Designing an antibody against a virion structural protein

A lysine on one of the target's loops sits amid the surface that this antibody covers, with a leucine on one side and a glycine on the other. The target is a viral protein, a structural component of the virion, and the binder is an antibody Fv made of heavy-chain (HC) and light-chain (LC) variable domains.

Target sequence: MATRPNIKLLKGVDNNVYALLNAQTGYPAVTVGAALRIQNKGGPDVYIQEGLASIEVNGGTTLTTNKQACTKSDAVGVIATCINNTIINVEVI

Starting design: VH: QVQLVQSGAEVKKPGASVKVSCKASGYSFRGHSIHWVRQAPGQGLEWMGWIKPSMGLTNFAQIFQGRVTLTRDTSISTAYMDLNRLKSDDTAVYYCARWPGSPPRKLEPIESVWGAGTTVTVSS VL: DIQMTQSPSSLSASVGDRVTITCQASQDVEKLLNWYQQQPGKAPKLLIYDASNLETGVPSRFSGSGSGTDFTFTISSLQPEDIGTYYCQQYDESDTFGGGTKLEIK

Here is the predicted structure of the unmutated complex.
Amino acid sequence: MATRPNIKLLKGVDNNVYALLNAQTGYPAVTVGAALRIQNKGGPDVYIQEGLASIEVNGGTTLTTNKQACTKSDAVGVIATCINNTIINVEVI
Amino acid sequence: QVQLVQSGAEVKKPGASVKVSCKASGYSFRGHSIHWVRQAPGQGLEWMGWIKPSMGLTNFAQIFQGRVTLTRDTSISTAYMDLNRLKSDDTAVYYCARWPGSPPRKLEPIESVWGAGTTVTVSS
Amino acid sequence: DIQMTQSPSSLSASVGDRVTITCQASQDVEKLLNWYQQQPGKAPKLLIYDASNLETGVPSRFSGSGSGTDFTFTISSLQPEDIGTYYCQQYDESDTFGGGTKLEIK
Repeated sequence: MATRPNIKLLKGVDNNVYALLNAQTGYPAVTVGAALRIQNKGGPDVYIQEGLASIEVNGGTTLTTNKQACTKSDAVGVIATCINNTIINVEVI
Repeated sequence: QVQLVQSGAEVKKPGASVKVSCKASGYSFRGHSIHWVRQAPGQGLEWMGWIKPSMGLTNFAQIFQGRVTLTRDTSISTAYMDLNRLKSDDTAVYYCARWPGSPPRKLEPIESVWGAGTTVTVSS
Repeated sequence: DIQMTQSPSSLSASVGDRVTITCQASQDVEKLLNWYQQQPGKAPKLLIYDASNLETGVPSRFSGSGSGTDFTFTISSLQPEDIGTYYCQQYDESDTFGGGTKLEIK
């Protein structure tokens, strides 16, 4: 199975992971709600949370470098936030 | 209507500190970063740092590290920039600005909004 | 630590002229580059975001192109109200403004 390209996360914004996946041209559309494996491929910490709301203080899951987490199979969205621009790898599972 | 309203002009002596406020309205304050940019008389724009209000995450330009503090009070939708150990070359207009929304931008229209600026004069 | 070299530093042109301003980044910033206009006594205004996209309400005579390290901003037909200073800004690592281009109208 060929891996999907890494996604660039922009610092200081709510990065919509499904939308970013679906912005990759030449790859199959990802249905919102598909379960995802998300891995931090860069140095900055990545904060992730299911839903469309901004992550609040003490909210979300923190992914340090190379750590990964999986989302549930019915999330209405996935938000990622970071302190500096970084990259993640995402696979549909 | 999206607006950023800044506090009034300040006159300070060298060695003092200044706190500039930036009150946001017309949008969800928690979800968008506030950037701080200054401009000395006759000079270009100089980025100072940003804060994302929801988590309080901050990032600073290296030359301001240790002198600038960025904070916010989400209950009144206000961001603050504190600059300490002021020098005469800190005399400038200080702007707050809202950073664009979530990527990809075509799903959420991105709107850049700037405050009118706060003049800070540092003189002896 | 990305340096932005903006040129020219100033320029004078006539109404109707095509105006071109360039920015060069010291490293690849992809398309993470914005263009601002600042008129005298006013706060800067975003014109172009992400290298080539027009901000809402900005006239179509303004355009941007480029990717990586080399970026171009163009006014296709200069108007009297376009006076001011133009800045590029990268936001890949930290945020860095170019030195600015002061545009005067003959």

All structures and binding changes here are computer predictions, with none measured in the lab. Numbering runs sequentially along each chain and follows no antibody scheme. Binder residues carry HC or LC, and residues without a prefix are the target's. Each design adds one mutation to the best design so far and is compared with it.

1. What does LC D95T do to the interface? LC Asp95, in CDR-L3, forms a salt bridge with the target's loop lysine, Lys11. Predicted affinity is far lower with threonine, and the starting design stays. The mutant cannot be placed on the target with confidence, so it has no reliable contacts to describe. Threonine has no charge to offer Lys11, which suggests that the complex depends heavily on this ion pair.

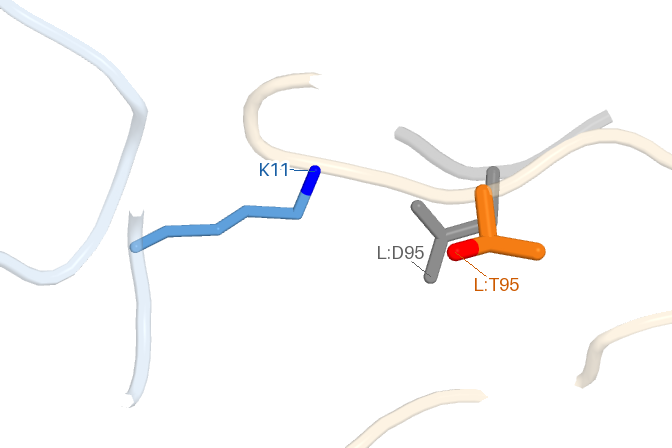
LC D95T is laid onto the earlier design's pose beside Lys11, with the old side chain in gray, the new one in orange and the target in blue. In every panel, a dashed line is a polar contact in that particular model; the text follows the consensus of the predictions, so the two can differ.

2. How does glutamine compare with tryptophan in HC W50Q? HC Trp50, in CDR-H2, lies against Lys11, Gly12 and Ile83. The two designs are about level by the score, and the tryptophan is retained. Of those partners, glutamine keeps only Lys11. Hydrogen bonds to the backbone of Lys11 and Ile83 disappear elsewhere, but HC Asn59 now packs against Lys11, HC Leu107 reaches Leu52, and HC Ser33 adds a backbone bond to Gly12. These gains may offset the missing ring.

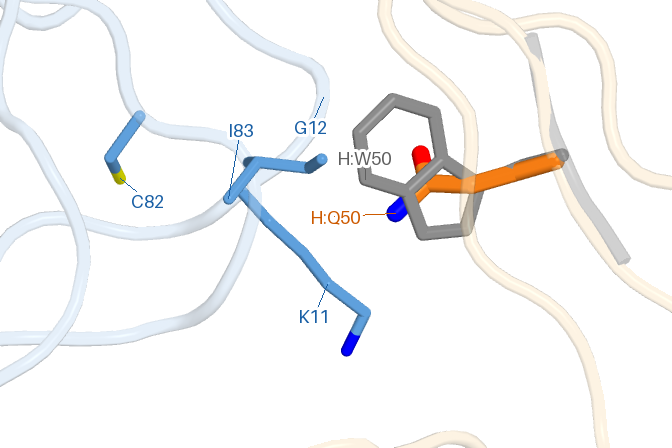
HC W50Q is shown with Lys11, Gly12, Cys82 and Ile83.

3. What comes of HC S28N, in CDR-H1? HC Ser28 has no lasting contact with the target. Predicted affinity is essentially unchanged, so the mutation is not kept. Asparagine only grazes the target's Ser54, and this position probably lies too far toward the rim for a small polar swap to matter.

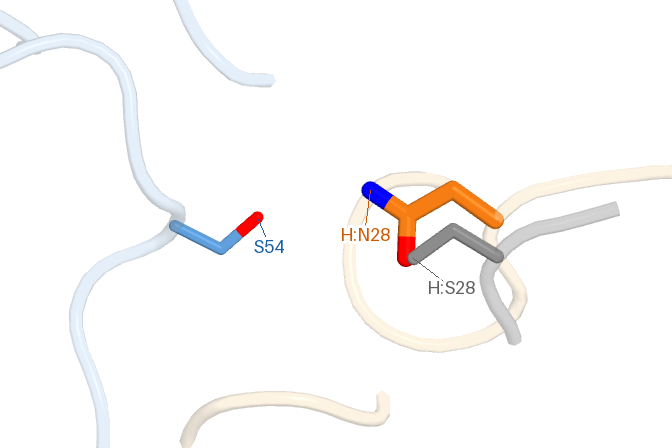
HC S28N appears next to the target's Ser54.

4. Does side-chain shape matter in HC L57I? HC Leu57, in CDR-H2, rests on the ring of Tyr47. The mutation is expected neither to help nor to hurt, and leucine stays. Isoleucine leans on Ile83 instead, while HC Met55 picks up Thr81 and HC Lys52 loses Val13. One hydrophobic contact seems to be traded for another of similar worth.

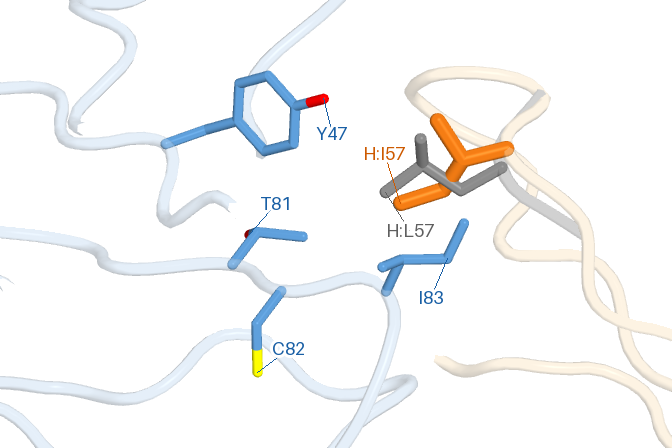
HC L57I is drawn among Tyr47, Thr81, Cys82 and Ile83.

5. What happens when LC E93D shortens an acidic side chain in CDR-L3? LC Glu93 only brushes Lys11. Predicted affinity is higher, and this becomes the best design so far. Aspartate lightly touches both Lys11 and Asn84. Elsewhere, HC Lys106 gains contact with Val13 and HC Asn59 loses its bond to the Ile83 backbone. The shorter acid may sit more comfortably here, but such faint contacts do not really explain the gain.

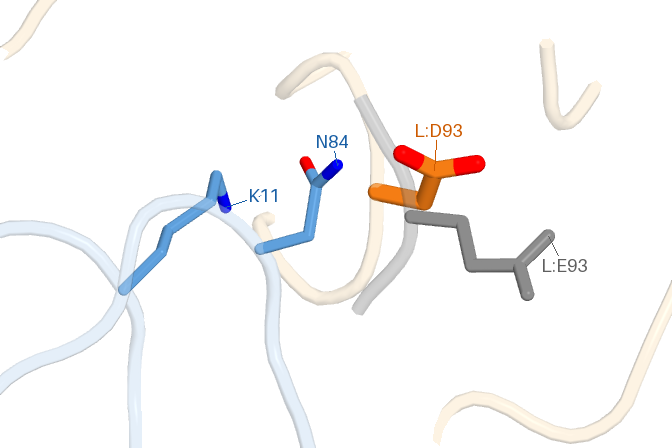
LC E93D is shown with Lys11 and Asn84.

6. How does an aromatic ring fare in HC L57Y? The leucine it replaces packs against Tyr47. This design is inferior by the score and is dropped. Tyrosine hydrogen-bonds to Tyr47 and lies against both it and Ile83, while LC Asp92 gains a bond to Lys11. The ring's bulk may carry a cost that these contacts do not reveal, so a busier interface need not score better.

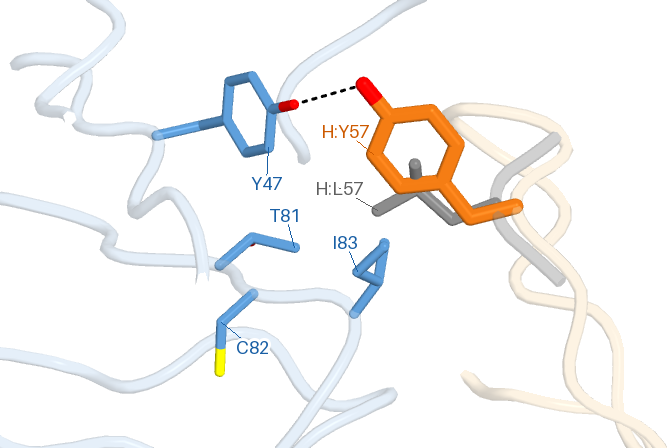
HC L57Y is drawn among Tyr47, Thr81, Cys82 and Ile83.

7. What follows when HC S54G removes a side chain from CDR-H2? HC Ser54 hydrogen-bonds to the backbone of Ile55. The mutation is expected to hurt, so serine remains. Glycine merely skims Ile55, Glu56 and Val57, although HC Gly31 and HC Met55 form new backbone bonds nearby. Losing the hydroxyl and loosening the loop probably cost more than those bonds return.

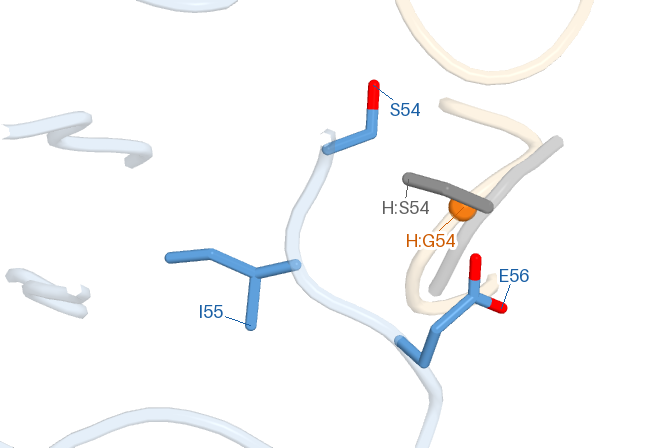
HC S54G appears with the target's Ser54, Ile55 and Glu56.

8. What is the effect of a nonpolar residue in HC S33V? HC Ser33, in CDR-H1, makes a hydrogen bond to the backbone of Gly12. Predicted affinity is lower, and the mutation is discarded. Valine presses against Gly12 but has no hydroxyl to bond with it. HC Lys52 takes up a bond to that backbone, yet both it and HC Lys106 lose Val13. A small polar side chain seems the better match for this exposed stretch of main chain.

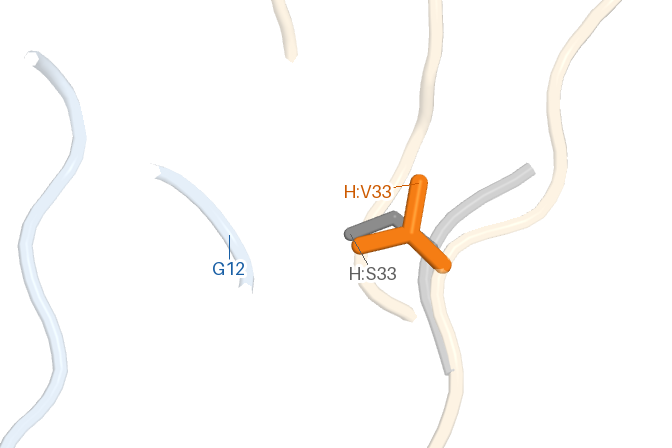
HC S33V is shown beside Gly12.

9. And what of a smaller side chain in HC L57V? Once more the mutation replaces the leucine that rests on Tyr47. Valine is inferior by the score, and leucine is kept. Like isoleucine, it moves over to Ile83 while HC Met55 reaches Thr81, but with one carbon fewer it may fill the space less well. Taken with the tyrosine result, this suggests a preference for a medium-sized aliphatic residue.

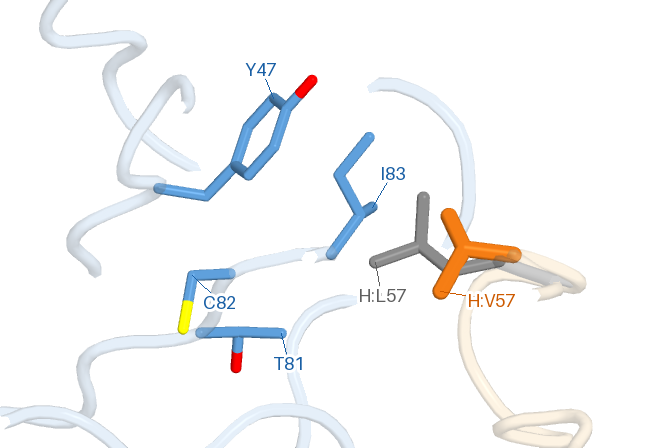
HC L57V is drawn among Tyr47, Thr81, Cys82 and Ile83.

10. What does moving a branch point do in LC L32I? LC Leu32, in CDR-L1, sits against Leu10 in the best design so far. The swap is expected to hurt and is not carried forward. Isoleucine contacts Lys8 instead, while LC Ser94 gains a backbone bond to Lys11 and HC Lys106 leaves Val13. Branching closer to the backbone probably spoils the fit against Leu10, and a lysine may be a poorer hydrophobic partner.

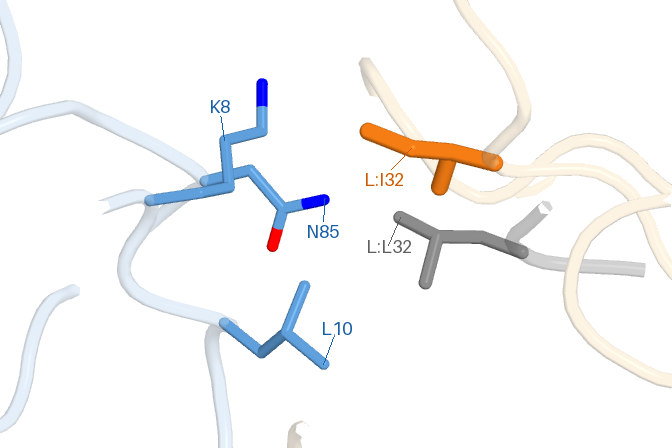
LC L32I is shown with Lys8, Leu10 and Asn85.

11. How does exchanging a charge for a ring play out in HC K52F? HC Lys52, in CDR-H2, lies along Gly12 and Val13 and forms a salt bridge with Asp14. Predicted affinity hardly moves, and lysine stays. Phenylalanine covers Gly12, Val13 and Thr81, while HC Arg105 loses a hydrogen bond to Asn15. Either the extra packing makes up for the salt bridge, or that bridge contributes little.

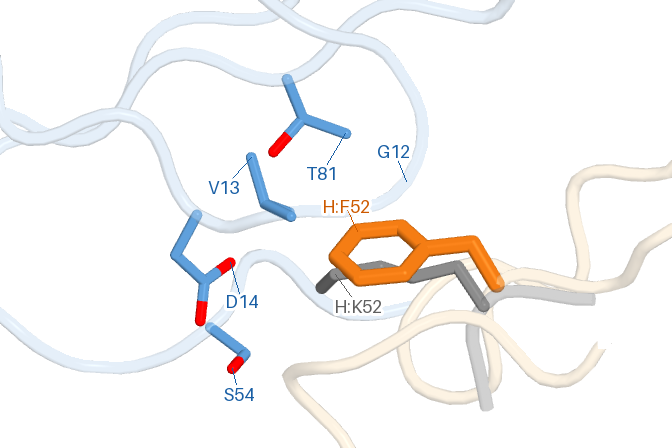
HC K52F is drawn with the target's Gly12, Val13, Asp14, Ser54 and Thr81.

12. What does HC P104F do at the target's helix? HC Pro104, in CDR-H3, touches Ala19 and Ala23. The result is a near tie by the score, so proline is retained. Phenylalanine spreads over Asn16, Ala19 and Leu20, and HC Pro103 gains Leu10. However, HC Arg105 gives up its packing on Leu10 and its hydrogen bonds to Asn15 and the Lys8 backbone. The loop's gains and losses appear to cancel.

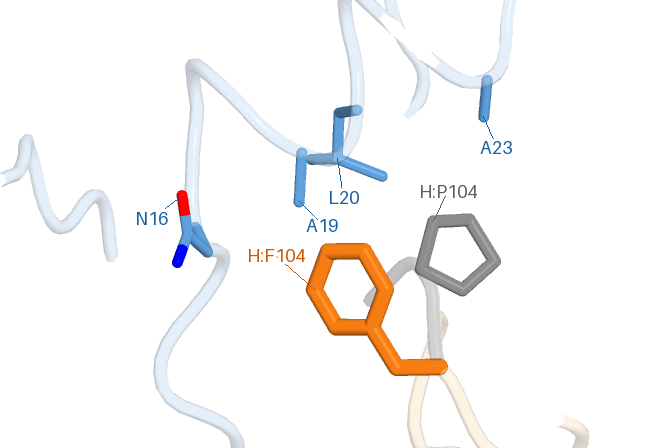
HC P104F appears with Asn16, Ala19, Leu20 and Ala23.

13. What happens when LC D92E lengthens an acidic side chain in CDR-L3? LC Asp92 forms a salt bridge with Lys8 and hydrogen-bonds to Asn85 through both backbone and side chain. This mutation is expected to help, and it joins LC E93D in the best design so far. Glutamate keeps the same interactions, while HC Lys106 loses Val13 and LC Glu30 stops packing on Lys8. The extra reach may allow better geometry, though no new contact accounts for the gain.

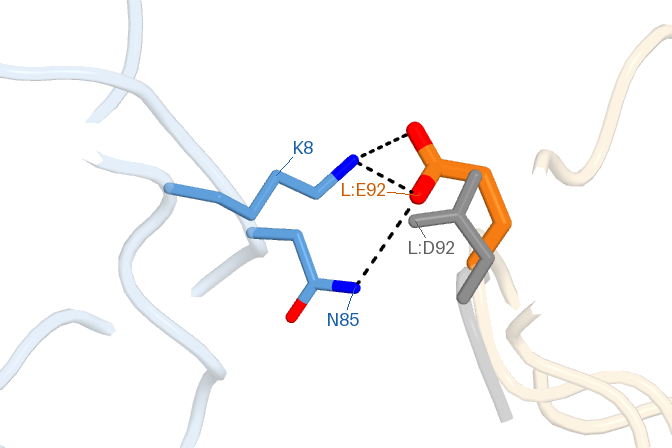
LC D92E is shown with Lys8 and Asn85.

14. How does CDR-L3 respond to LC S94G? LC Ser94 makes no consistent contact with the target. Predicted affinity is about the same, and serine is left in place. Glycine forms a backbone hydrogen bond to Lys11, whose benefit may be spent on ordering a more flexible loop.

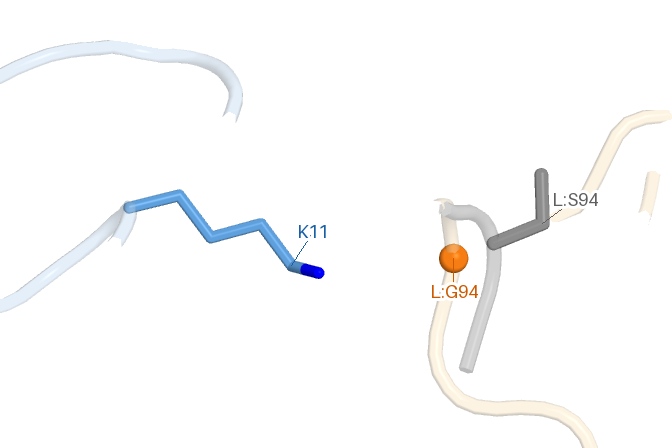
LC S94G is drawn beside Lys11.

15. What does serine do in LC D95S? LC Asp95 still holds its salt bridge to Lys11. The design is far inferior by the score and is set aside. As with threonine, no dependable binding position emerges. Two neutral hydroxyl residues of different shapes now give the same result, which points to the missing negative charge as the likely cause.

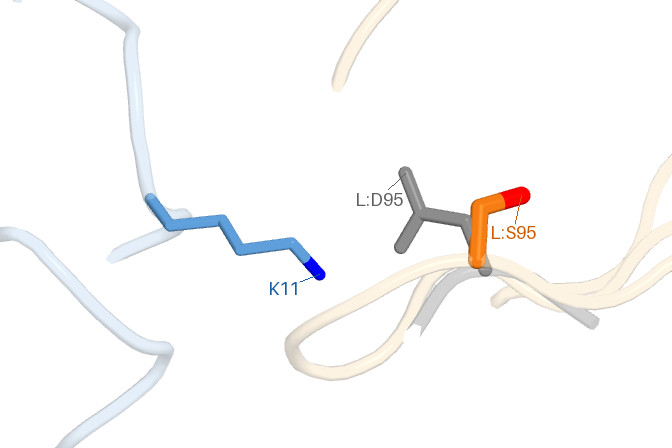
LC D95S is laid onto the earlier design's pose beside Lys11.

16. How does an aliphatic residue behave in HC K52L? The lysine contacts Gly12 and Val13 and pairs with Asp14. No real change in affinity is predicted, so lysine stays again. Leucine touches only Gly12, and HC Ser33 adds a backbone bond to the same residue. Since phenylalanine is also tolerated, the Asp14 salt bridge looks dispensable, perhaps because water competes for both charges.

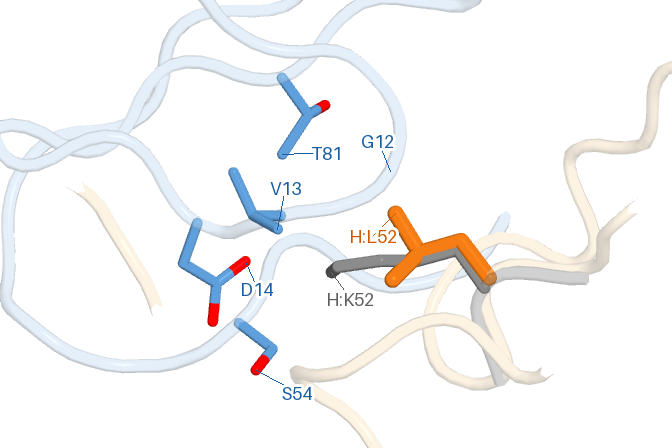
HC K52L is drawn with the target's Gly12, Val13, Asp14, Ser54 and Thr81.

17. What comes of HC R105Y, in CDR-H3? In the best design so far, HC Arg105 lies against Leu10. Tyrosine is superior by the score and is kept. It packs against Lys8, Leu10 and Leu20 and hydrogen-bonds to the Lys8 backbone. LC Glu30 also regains its packing on Lys8, while HC Lys52 loses Val13. The ring probably suits the two leucines better than arginine does, and removing a positive charge near Lys8 may also contribute.

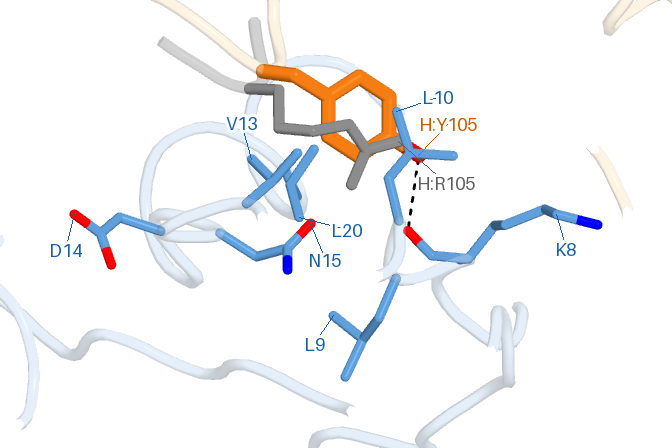
HC R105Y is shown with Lys8, Leu9, Leu10, Val13, Asp14, Asn15 and Leu20.

The best design overall carries LC E93D, LC D92E and HC R105Y. Its predicted affinity is far higher than that of the starting design, and its interface is modelled with confidence.

Final design: VH: QVQLVQSGAEVKKPGASVKVSCKASGYSFRGHSIHWVRQAPGQGLEWMGWIKPSMGLTNFAQIFQGRVTLTRDTSISTAYMDLNRLKSDDTAVYYCARWPGSPPYKLEPIESVWGAGTTVTVSS VL: DIQMTQSPSSLSASVGDRVTITCQASQDVEKLLNWYQQQPGKAPKLLIYDASNLETGVPSRFSGSGSGTDFTFTISSLQPEDIGTYYCQQYEDSDTFGGGTKLEIK

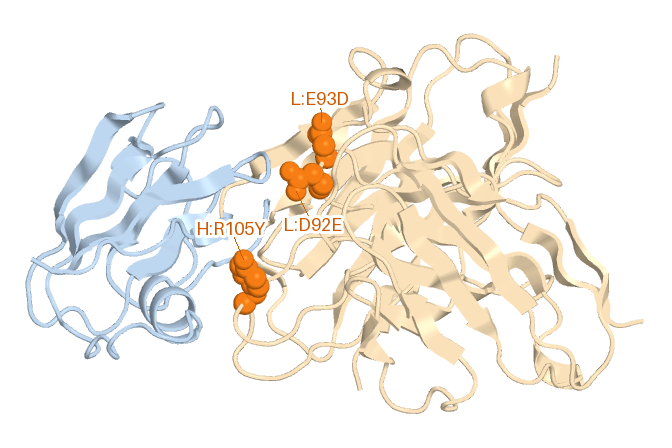
The whole final complex is shown with the target in pale blue, the binder in pale orange and the side chains that differ from the start as orange spheres.

What, then, does this target want from a binder? The predictions favor acidic residues facing its two lysines, above all LC Asp95 at Lys11, along with LC Glu92 and LC Glu30 at Lys8. They also prefer aspartate to glutamate at LC 93. The hydrophobic patch of Leu10 and Leu20 is best served by tyrosine at HC 105, with leucine kept at LC 32. Small hydroxyl side chains at HC 33 and HC 54 suit the backbone of Gly12 and Ile55, and a medium-sized aliphatic residue at HC 57 suits Tyr47 or Ile83.

HC 28, 50, 52 and 104 and LC 94 accept the replacements tried with little predicted effect. The predictions weigh most heavily against neutralizing LC Asp95. They also disfavor removing the hydroxyl at HC 33 or HC 54, placing valine or tyrosine at HC 57, and using isoleucine at LC 32.